# A minibinder against an invasion associated locus B family protein

An arginine on an exposed β-strand is the most distinctive residue of this site, offering a partner both backbone hydrogen bonds and a long, positively charged side chain. It belongs to the target, an invasion associated locus B family protein from Enterobacteriaceae. All structures and binding changes here come from computation on predicted interfaces, and none is measured.

Target sequence: MKRLLAAAALICLSSGFQAQAVLPDGADAVVLQERYGNWMVVCQENTDTAGTVCSALQVQTRAGARVLSAQLSGDPETSLTGTLTLPFGLALTEGISLSADEKPLQALKFSTCLPEGCVVPVQWDKEQVKILMNAGKWTLTGKNSGVSAEKIELQLPVNGLDKALQRIQFLKNTPPSS

Starting minibinder, 68 residues: FEDELPERLKQLLKENGDYKILYEDENTLIALARDGDELYKITIVRSPLPSNPDRFFYDVFVEEVPAQ

Computed backbone of the complex, before any changes:
């Protein structure tokens, strides 16, 4: 009899509304979000060209502020590209060490800092993608700026990324209904 | 609401094999979909786009559920 109840709760579906508040600024509009574990497919439509572009996104926040994010696109079998956005306060000239689980893989360089954080561009080839996609988490290791140069580690869980990238590949290879 | 979904979202339901609609109203659809031995609860919520209220934003949740 009660389901009911639940009917009232279901109508509210407030969980869905929370995601809508994160729409990006600019000429592009976010038209689709799909959540897969720790990663989300985000698709934007350019109002000028009517083209749709999707990427895999993970954003970690603390106290309402972004602390770490990754935006990736590409083929989980052959190549990935994108950007990592790291928190302020790191020694930029030291760069960032990337590890797949416990295995060191690559040294990365900062490109610039924006209001949301310091940007590290990434481009991974087939061999690197194989290692990265088979890991449970990626660890980004840098050093604090200043005299002590304390080691700082940040982690990106990988769960859901494979499904997100496969979905993006499917969407790219499937023409929109016209 | 199901018949109004864009093809790419209809294909998401079909990509998982068989599915059953658990709940549906004018802006919300909840379905249980099977992909091999795994079950997924797919929730699709739409709302008007802020920049163009004649079009919709779609927020999709894909959650793995324990098999019955």

The binder's fourth strand pairs with the target strand, with backbone hydrogen bonds from binder Y58, V60 and V62 to target V31, Q33 and the arginine, R35. Alongside, the binder's first helix lies against target L32, R167, F170 and L171. Each mutant is built on the best design so far, called the template, and compared with it.

## The paired strand

Owing to the replacement of F with L at binder position 57, the complex is predicted to weaken. In the template, this fourth-strand phenylalanine spreads its ring over target V30, V31, L32 and Q33. Leucine is also hydrophobic, but it is smaller and lacks a flat face, so it probably covers that stretch less well. The mutant has no reliably modelled position on the target, leaving its new contacts unknown. F57 stays.

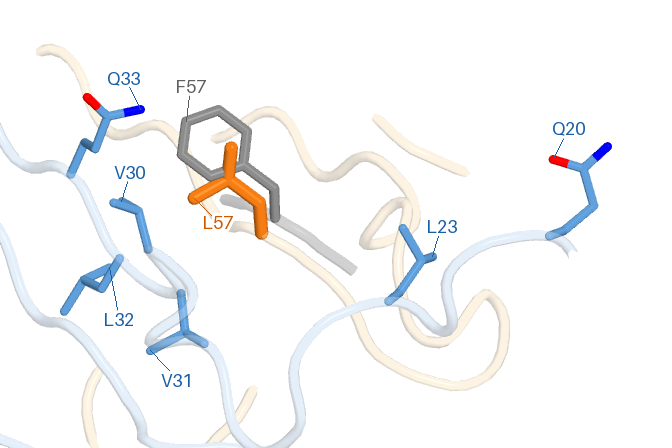
F to L at binder position 57 near target V30, V31, L32 and Q33, with the old side chain gray, the new one orange and target residues blue. These views use one predicted model apiece and draw its polar contacts as dashes; some don't hold up in repeat predictions, and the text doesn't count them.

D to A at position 59 likely disfavors complex formation, and by a large computed margin. Binder D59, on the same strand, forms a salt bridge with target R35, which alanine cannot do. No dependable complex emerges for the mutant, but a reasonable inference is that R35 needs an acidic partner. The template keeps D59.

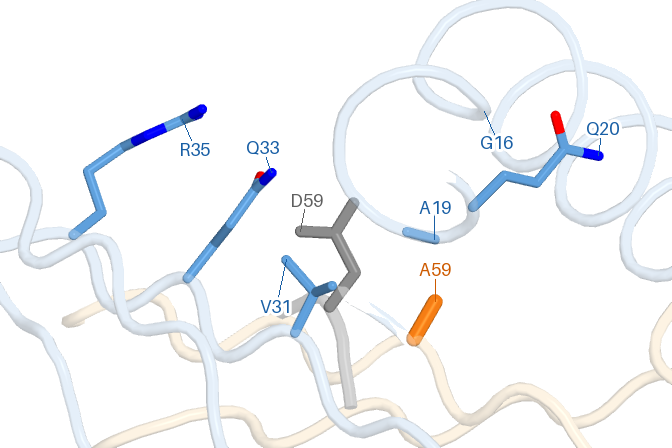
D to A at binder position 59, with target V31, Q33 and R35.

With F to M at position 57, the mutant's predicted grip on the target loosens. Methionine offers a flexible chain in place of the ring that covers target V30 through Q33, and where it would settle is uncertain. Since leucine also falls short, hydrophobicity alone seems insufficient here, and the breadth and rigidity of the ring may matter. The template is unchanged.

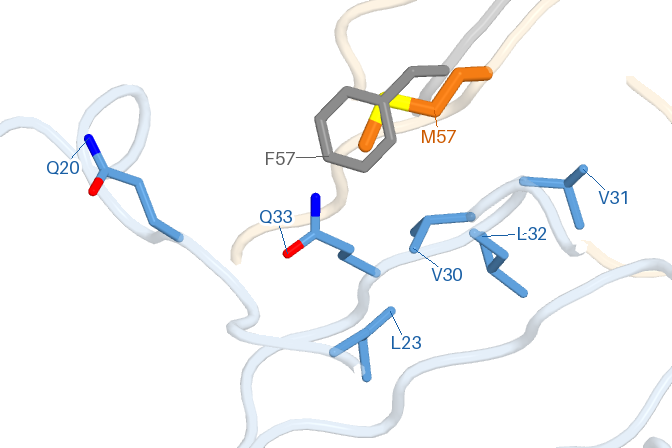
F to M at binder position 57, with target V30, V31, L32 and Q33.

## The helix and the entry to the strand

Owing to R to Y at position 8, the modelled complex strengthens. In the binder's first helix, R8 rests against target L32 and L171 and makes a backbone hydrogen bond with target R167. Y8 preserves all of this and also reaches T174 and P176, in the loop beyond the target helix. An aromatic ring plausibly suits this leucine and proline surface better than a charged group does, especially with the positive R167 nearby. This mutant becomes the template.

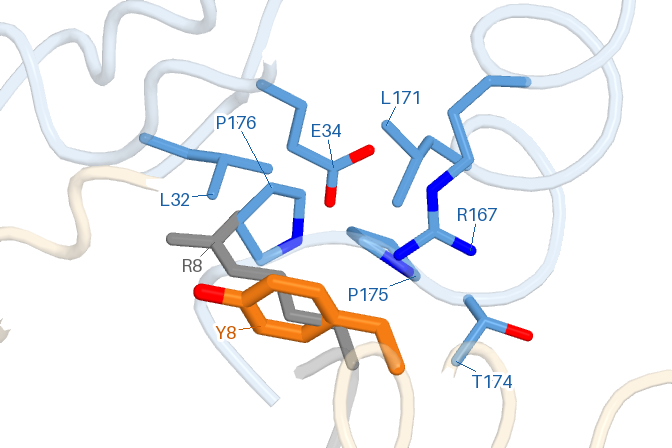
R to Y at binder position 8, with target L32, R167, L171, T174 and P176.

F to I at position 56 likely disfavors complex formation, with a large predicted loss. Binder F56, early in the fourth strand, only grazes target V31, and the mutant cannot be placed with confidence. So light a contact does not explain the result. The ring may instead support the binder's own fold, and it is retained.

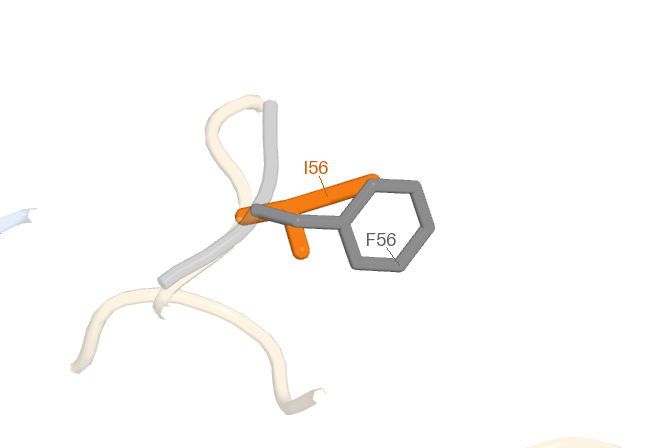
F to I at binder position 56, with no target residue close enough to draw.

With Y to F at position 8, R to H at position 55 and V to Y at position 60, the computed grip loosens sharply. In the template, Y8 lies against target L32, L171, T174 and P176, loop residue R55 forms a salt bridge with target E45, and V60 sits against target E34 within the strand pairing. The replacements remove a hydroxyl, probably give up the salt bridge and add bulk to the strand. No trustworthy arrangement results, and their effects cannot be separated. None is kept.

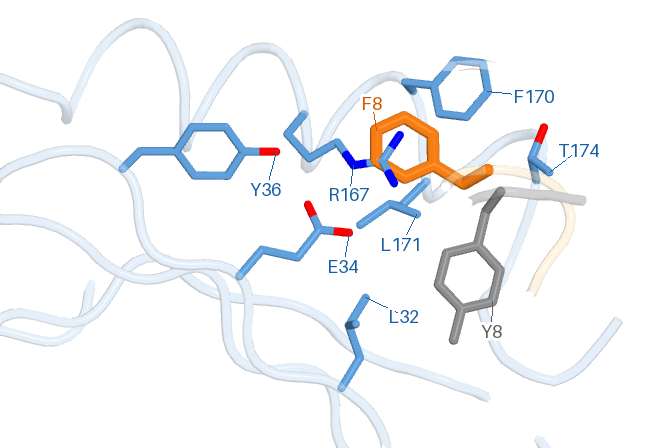
Y to F at binder position 8, with the mutant laid onto the earlier design's pose near target L32, R167, L171 and T174.

## The rim and the charged contacts

After S to E at position 47, the complex is expected to stay intact as before. This third-strand position has no persistent contact with the target as either serine or glutamate, so the added charge presumably finds no partner there. The template keeps S47.

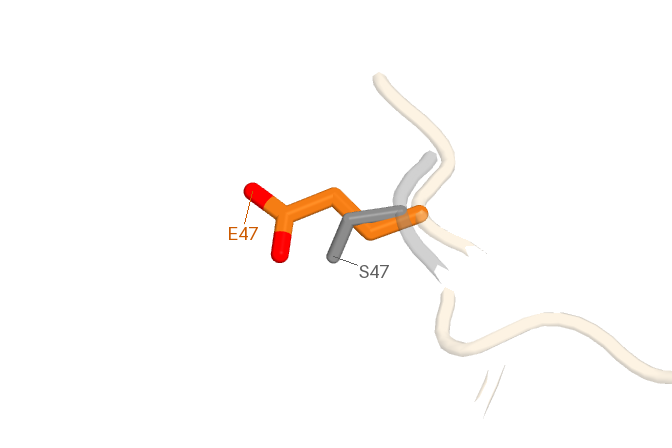
S to E at binder position 47, with no target residue near enough to show.

D to K at position 54 likely leaves complex formation unaffected, according to the prediction. Although this loop residue is next to binder R55, neither aspartate nor lysine engages the target steadily. Even a charge reversal appears tolerable at a position outside the contact surface. The replacement is not carried forward.

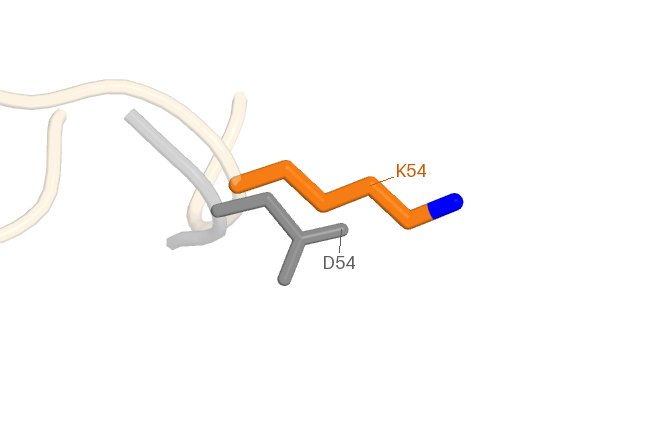
D to K at binder position 54, with no target residue within drawing range.

With R to L at position 55, D to L at position 59 and F to Q at position 61, the predicted grip loosens greatly. In the template, R55 pairs with target E45, D59 pairs with target R35, and F61 leans against that same arginine. Leucine can sustain neither salt bridge, and glutamine lacks the ring. Lost charge pairing would agree with the alanine result at position 59, but the mutant's placement is unresolved and no single replacement can be blamed. The template stands.

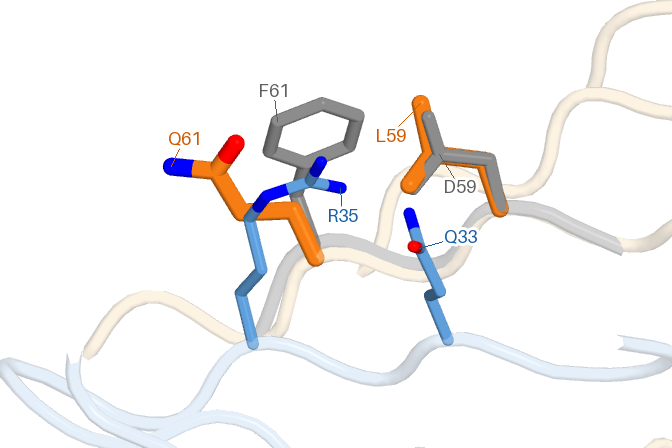
D to L at binder position 59 and F to Q at position 61, with the mutant laid onto the earlier design's pose beside target Q33 and R35.

Following D to E at position 35, the modelled complex holds about as well as before. Binder D35, in the second strand, forms a salt bridge with target K163, and E35 maintains it. The flexible lysine can probably accommodate either length of acid. With no clear gain, D35 remains.

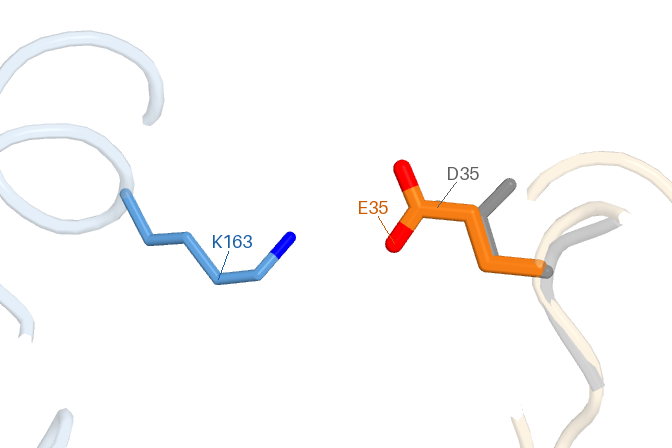
D to E at binder position 35, with the old binder laid onto the new pose beside target K163.

Combining Y to D at position 40, V to H at position 60 and F to W at position 61 likely disfavors complex formation, and the computed drop is large. Binder Y40, in the third strand, lies along target K163 and hydrogen bonds to it, while binder V60 and F61 meet target E34 and R35, respectively. Aspartate could attract the lysine but may be too short to substitute for tyrosine, and the larger strand residues may crowd the pairing. Without a credible structure for the mutant, these remain possibilities. All are set aside.

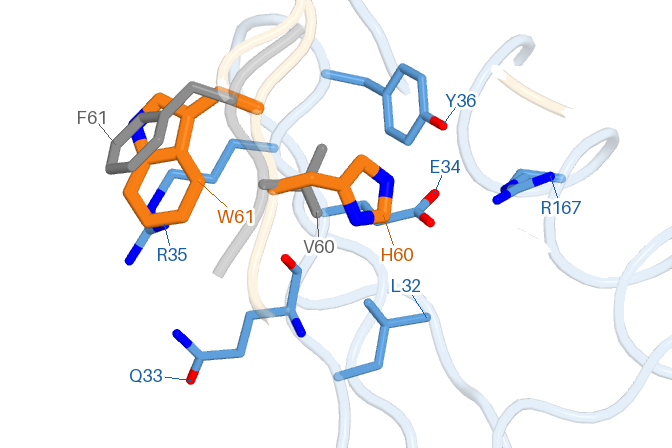
V to H at binder position 60 and F to W at position 61, with the mutant laid onto the earlier design's pose near target Q33, E34, R35 and Y36.

With S to E at position 47, D to E at position 59 and F to D at position 61, the predicted grip tightens. Binder position 59 gives up its salt bridge with target R35, and the new glutamate only brushes target L10 and Q33. Binder D61 takes over the salt bridge, where phenylalanine had simply rested against the arginine. E47 again has no lasting target contact. Its neutral result alone points toward the strand replacements, though neither is isolated. R35 apparently accepts an acidic partner from either position, both on the same face of the strand. All three replacements enter the template.

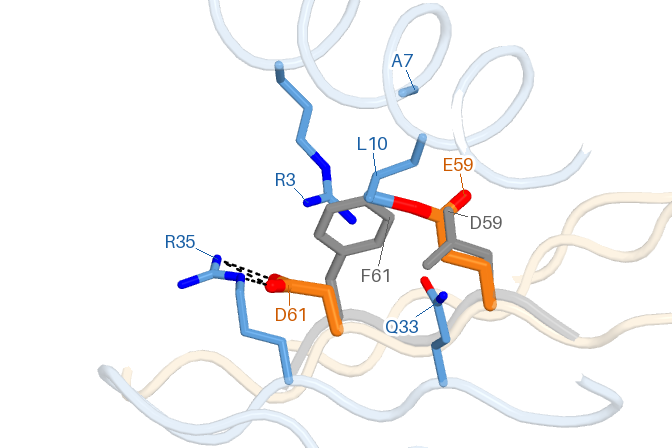
D to E at binder position 59 and F to D at position 61, with the old binder laid onto the new pose near target L10, Q33 and R35.

## The helix, the sheet and the amino terminus

Owing to Y to V at position 8, L to H at position 12 and V to K at position 62, the complex is predicted to weaken greatly. In this template, Y8 contacts target L32, L171 and P176, its helix neighbor L12 lies along target R167, and V62 meets target Y36. Valine shortens the reach of position 8, while histidine and lysine put polar groups at hydrophobic contact points. Any of these could contribute, and the mutant's binding geometry is uncertain. The template is retained.

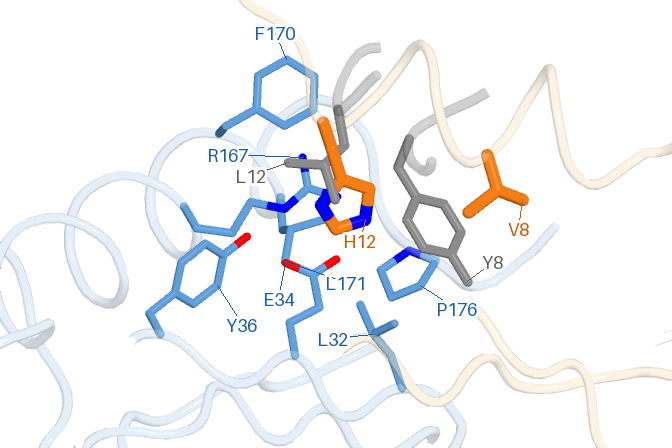
Y to V at binder position 8 and L to H at position 12, with the mutant laid onto the earlier design's pose near target L32, R167, F170, L171 and P176.

A to V at position 33 likely leaves modelled complex formation unaffected. Neither side chain at this second-strand position makes sustained contact with the target, and the binder seems to absorb the extra bulk. The template keeps A33.

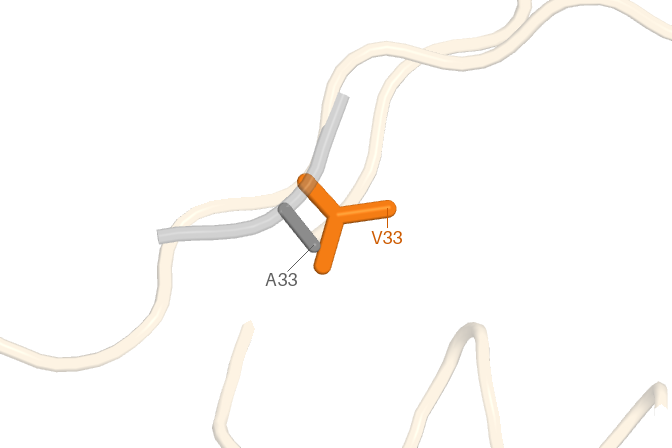
A to V at binder position 33, with no target residue close enough to appear.

With R to K at position 55, V to F at position 60 and V to G at position 62, the computed grip loosens severely. The template's R55 pairs with target E45, while V60 and V62 hydrogen bond to the target strand and touch its E34 and Y36. Valine favors β-structure, so a bulky ring and a flexible glycine could unsettle the pairing. Lysine keeps the positive charge but changes its geometry. The mutant has no convincing placement to distinguish these explanations, and it is dropped.

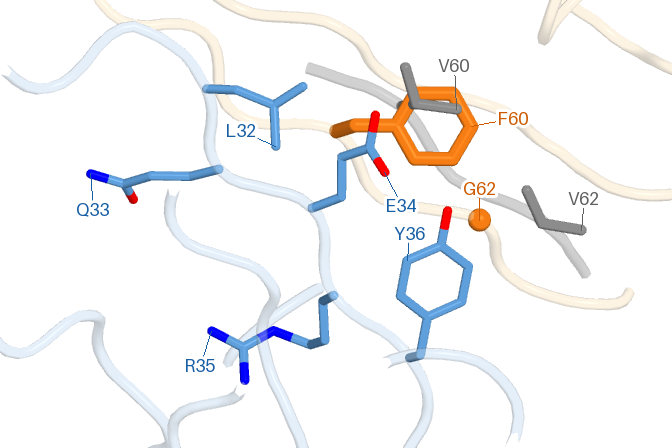
V to F at binder position 60 and V to G at position 62, with target Q33, E34, R35 and Y36.

Owing to L to A at position 9, the complex is expected to weaken greatly. Binder L9, in the first helix, makes only glancing contact with target L32, E34 and R167, and the alanine mutant gives no reliable complex. Those contacts hardly account for such a loss. Leucine may fill space that holds the helix in position against the binder's sheet. L9 stays.

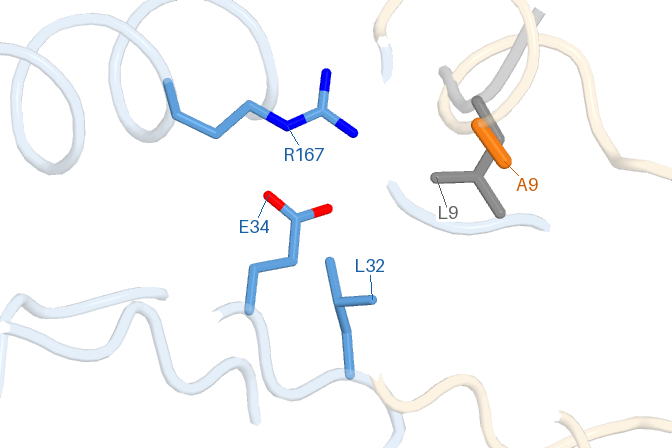
L to A at binder position 9, with target L32, E34 and R167.

F to M at position 1 likely favors complex formation, as computed. Neither residue at the binder's amino terminus keeps steady contact with the target, so the interface contacts do not explain the gain. The replacement is carried forward.

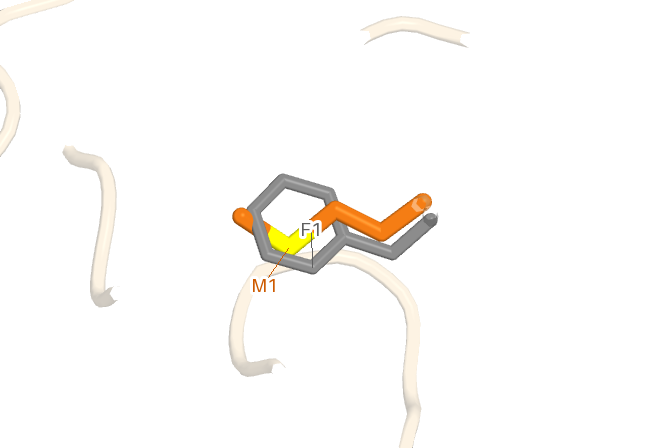
F to M at binder position 1, with no target residue near enough to draw.

## The assembled complex

The best design overall carries F to M at position 1, R to Y at position 8, S to E at position 47, D to E at position 59 and F to D at position 61. Its predicted binding is far better than that of the starting design, and its interface is modelled with confidence.

Final sequence: MEDELPEYLKQLLKENGDYKILYEDENTLIALARDGDELYKITIVREPLPSNPDRFFYEVDVEEVPAQ

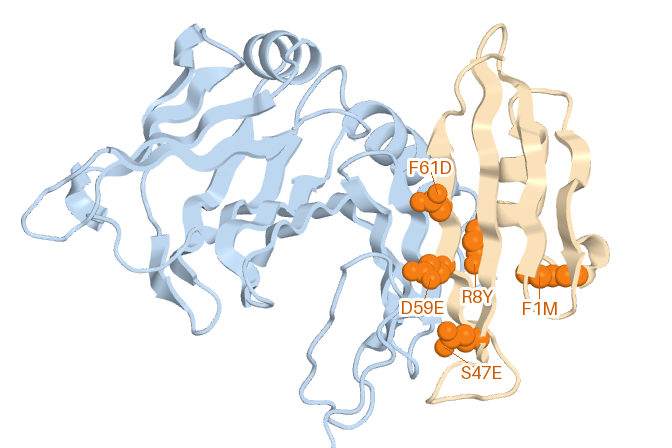
The whole final complex, with the target pale blue, the binder pale orange and side chains that differ from the start shown as orange spheres.

## What this target wants from a binder

The predictions favor a strand that pairs with the backbone of target V31, Q33 and R35 through binder positions 58, 60 and 62. They prefer phenylalanine at 57 to leucine or methionine, and they favor an acid within reach of target R35, supplied by D61 alongside E59 in the best design. Valines at 60 and 62 are the safer choice, although their alternatives appear only in combined replacements.

On the helix, the predictions favor tyrosine over arginine at position 8, where the ring extends from target L32 and L171 toward P176. The best design also keeps binder Q11 against target F170, L12 along target R167, Y40 at target K163 and R55 paired with target E45.

The computed results argue against leaving target R35 without an acidic partner and, less directly, against crowding the paired strand or making it more flexible. They also favor keeping the large hydrophobic side chains of binder L9 and F56, which scarcely meet the target but are predicted to be costly to shrink.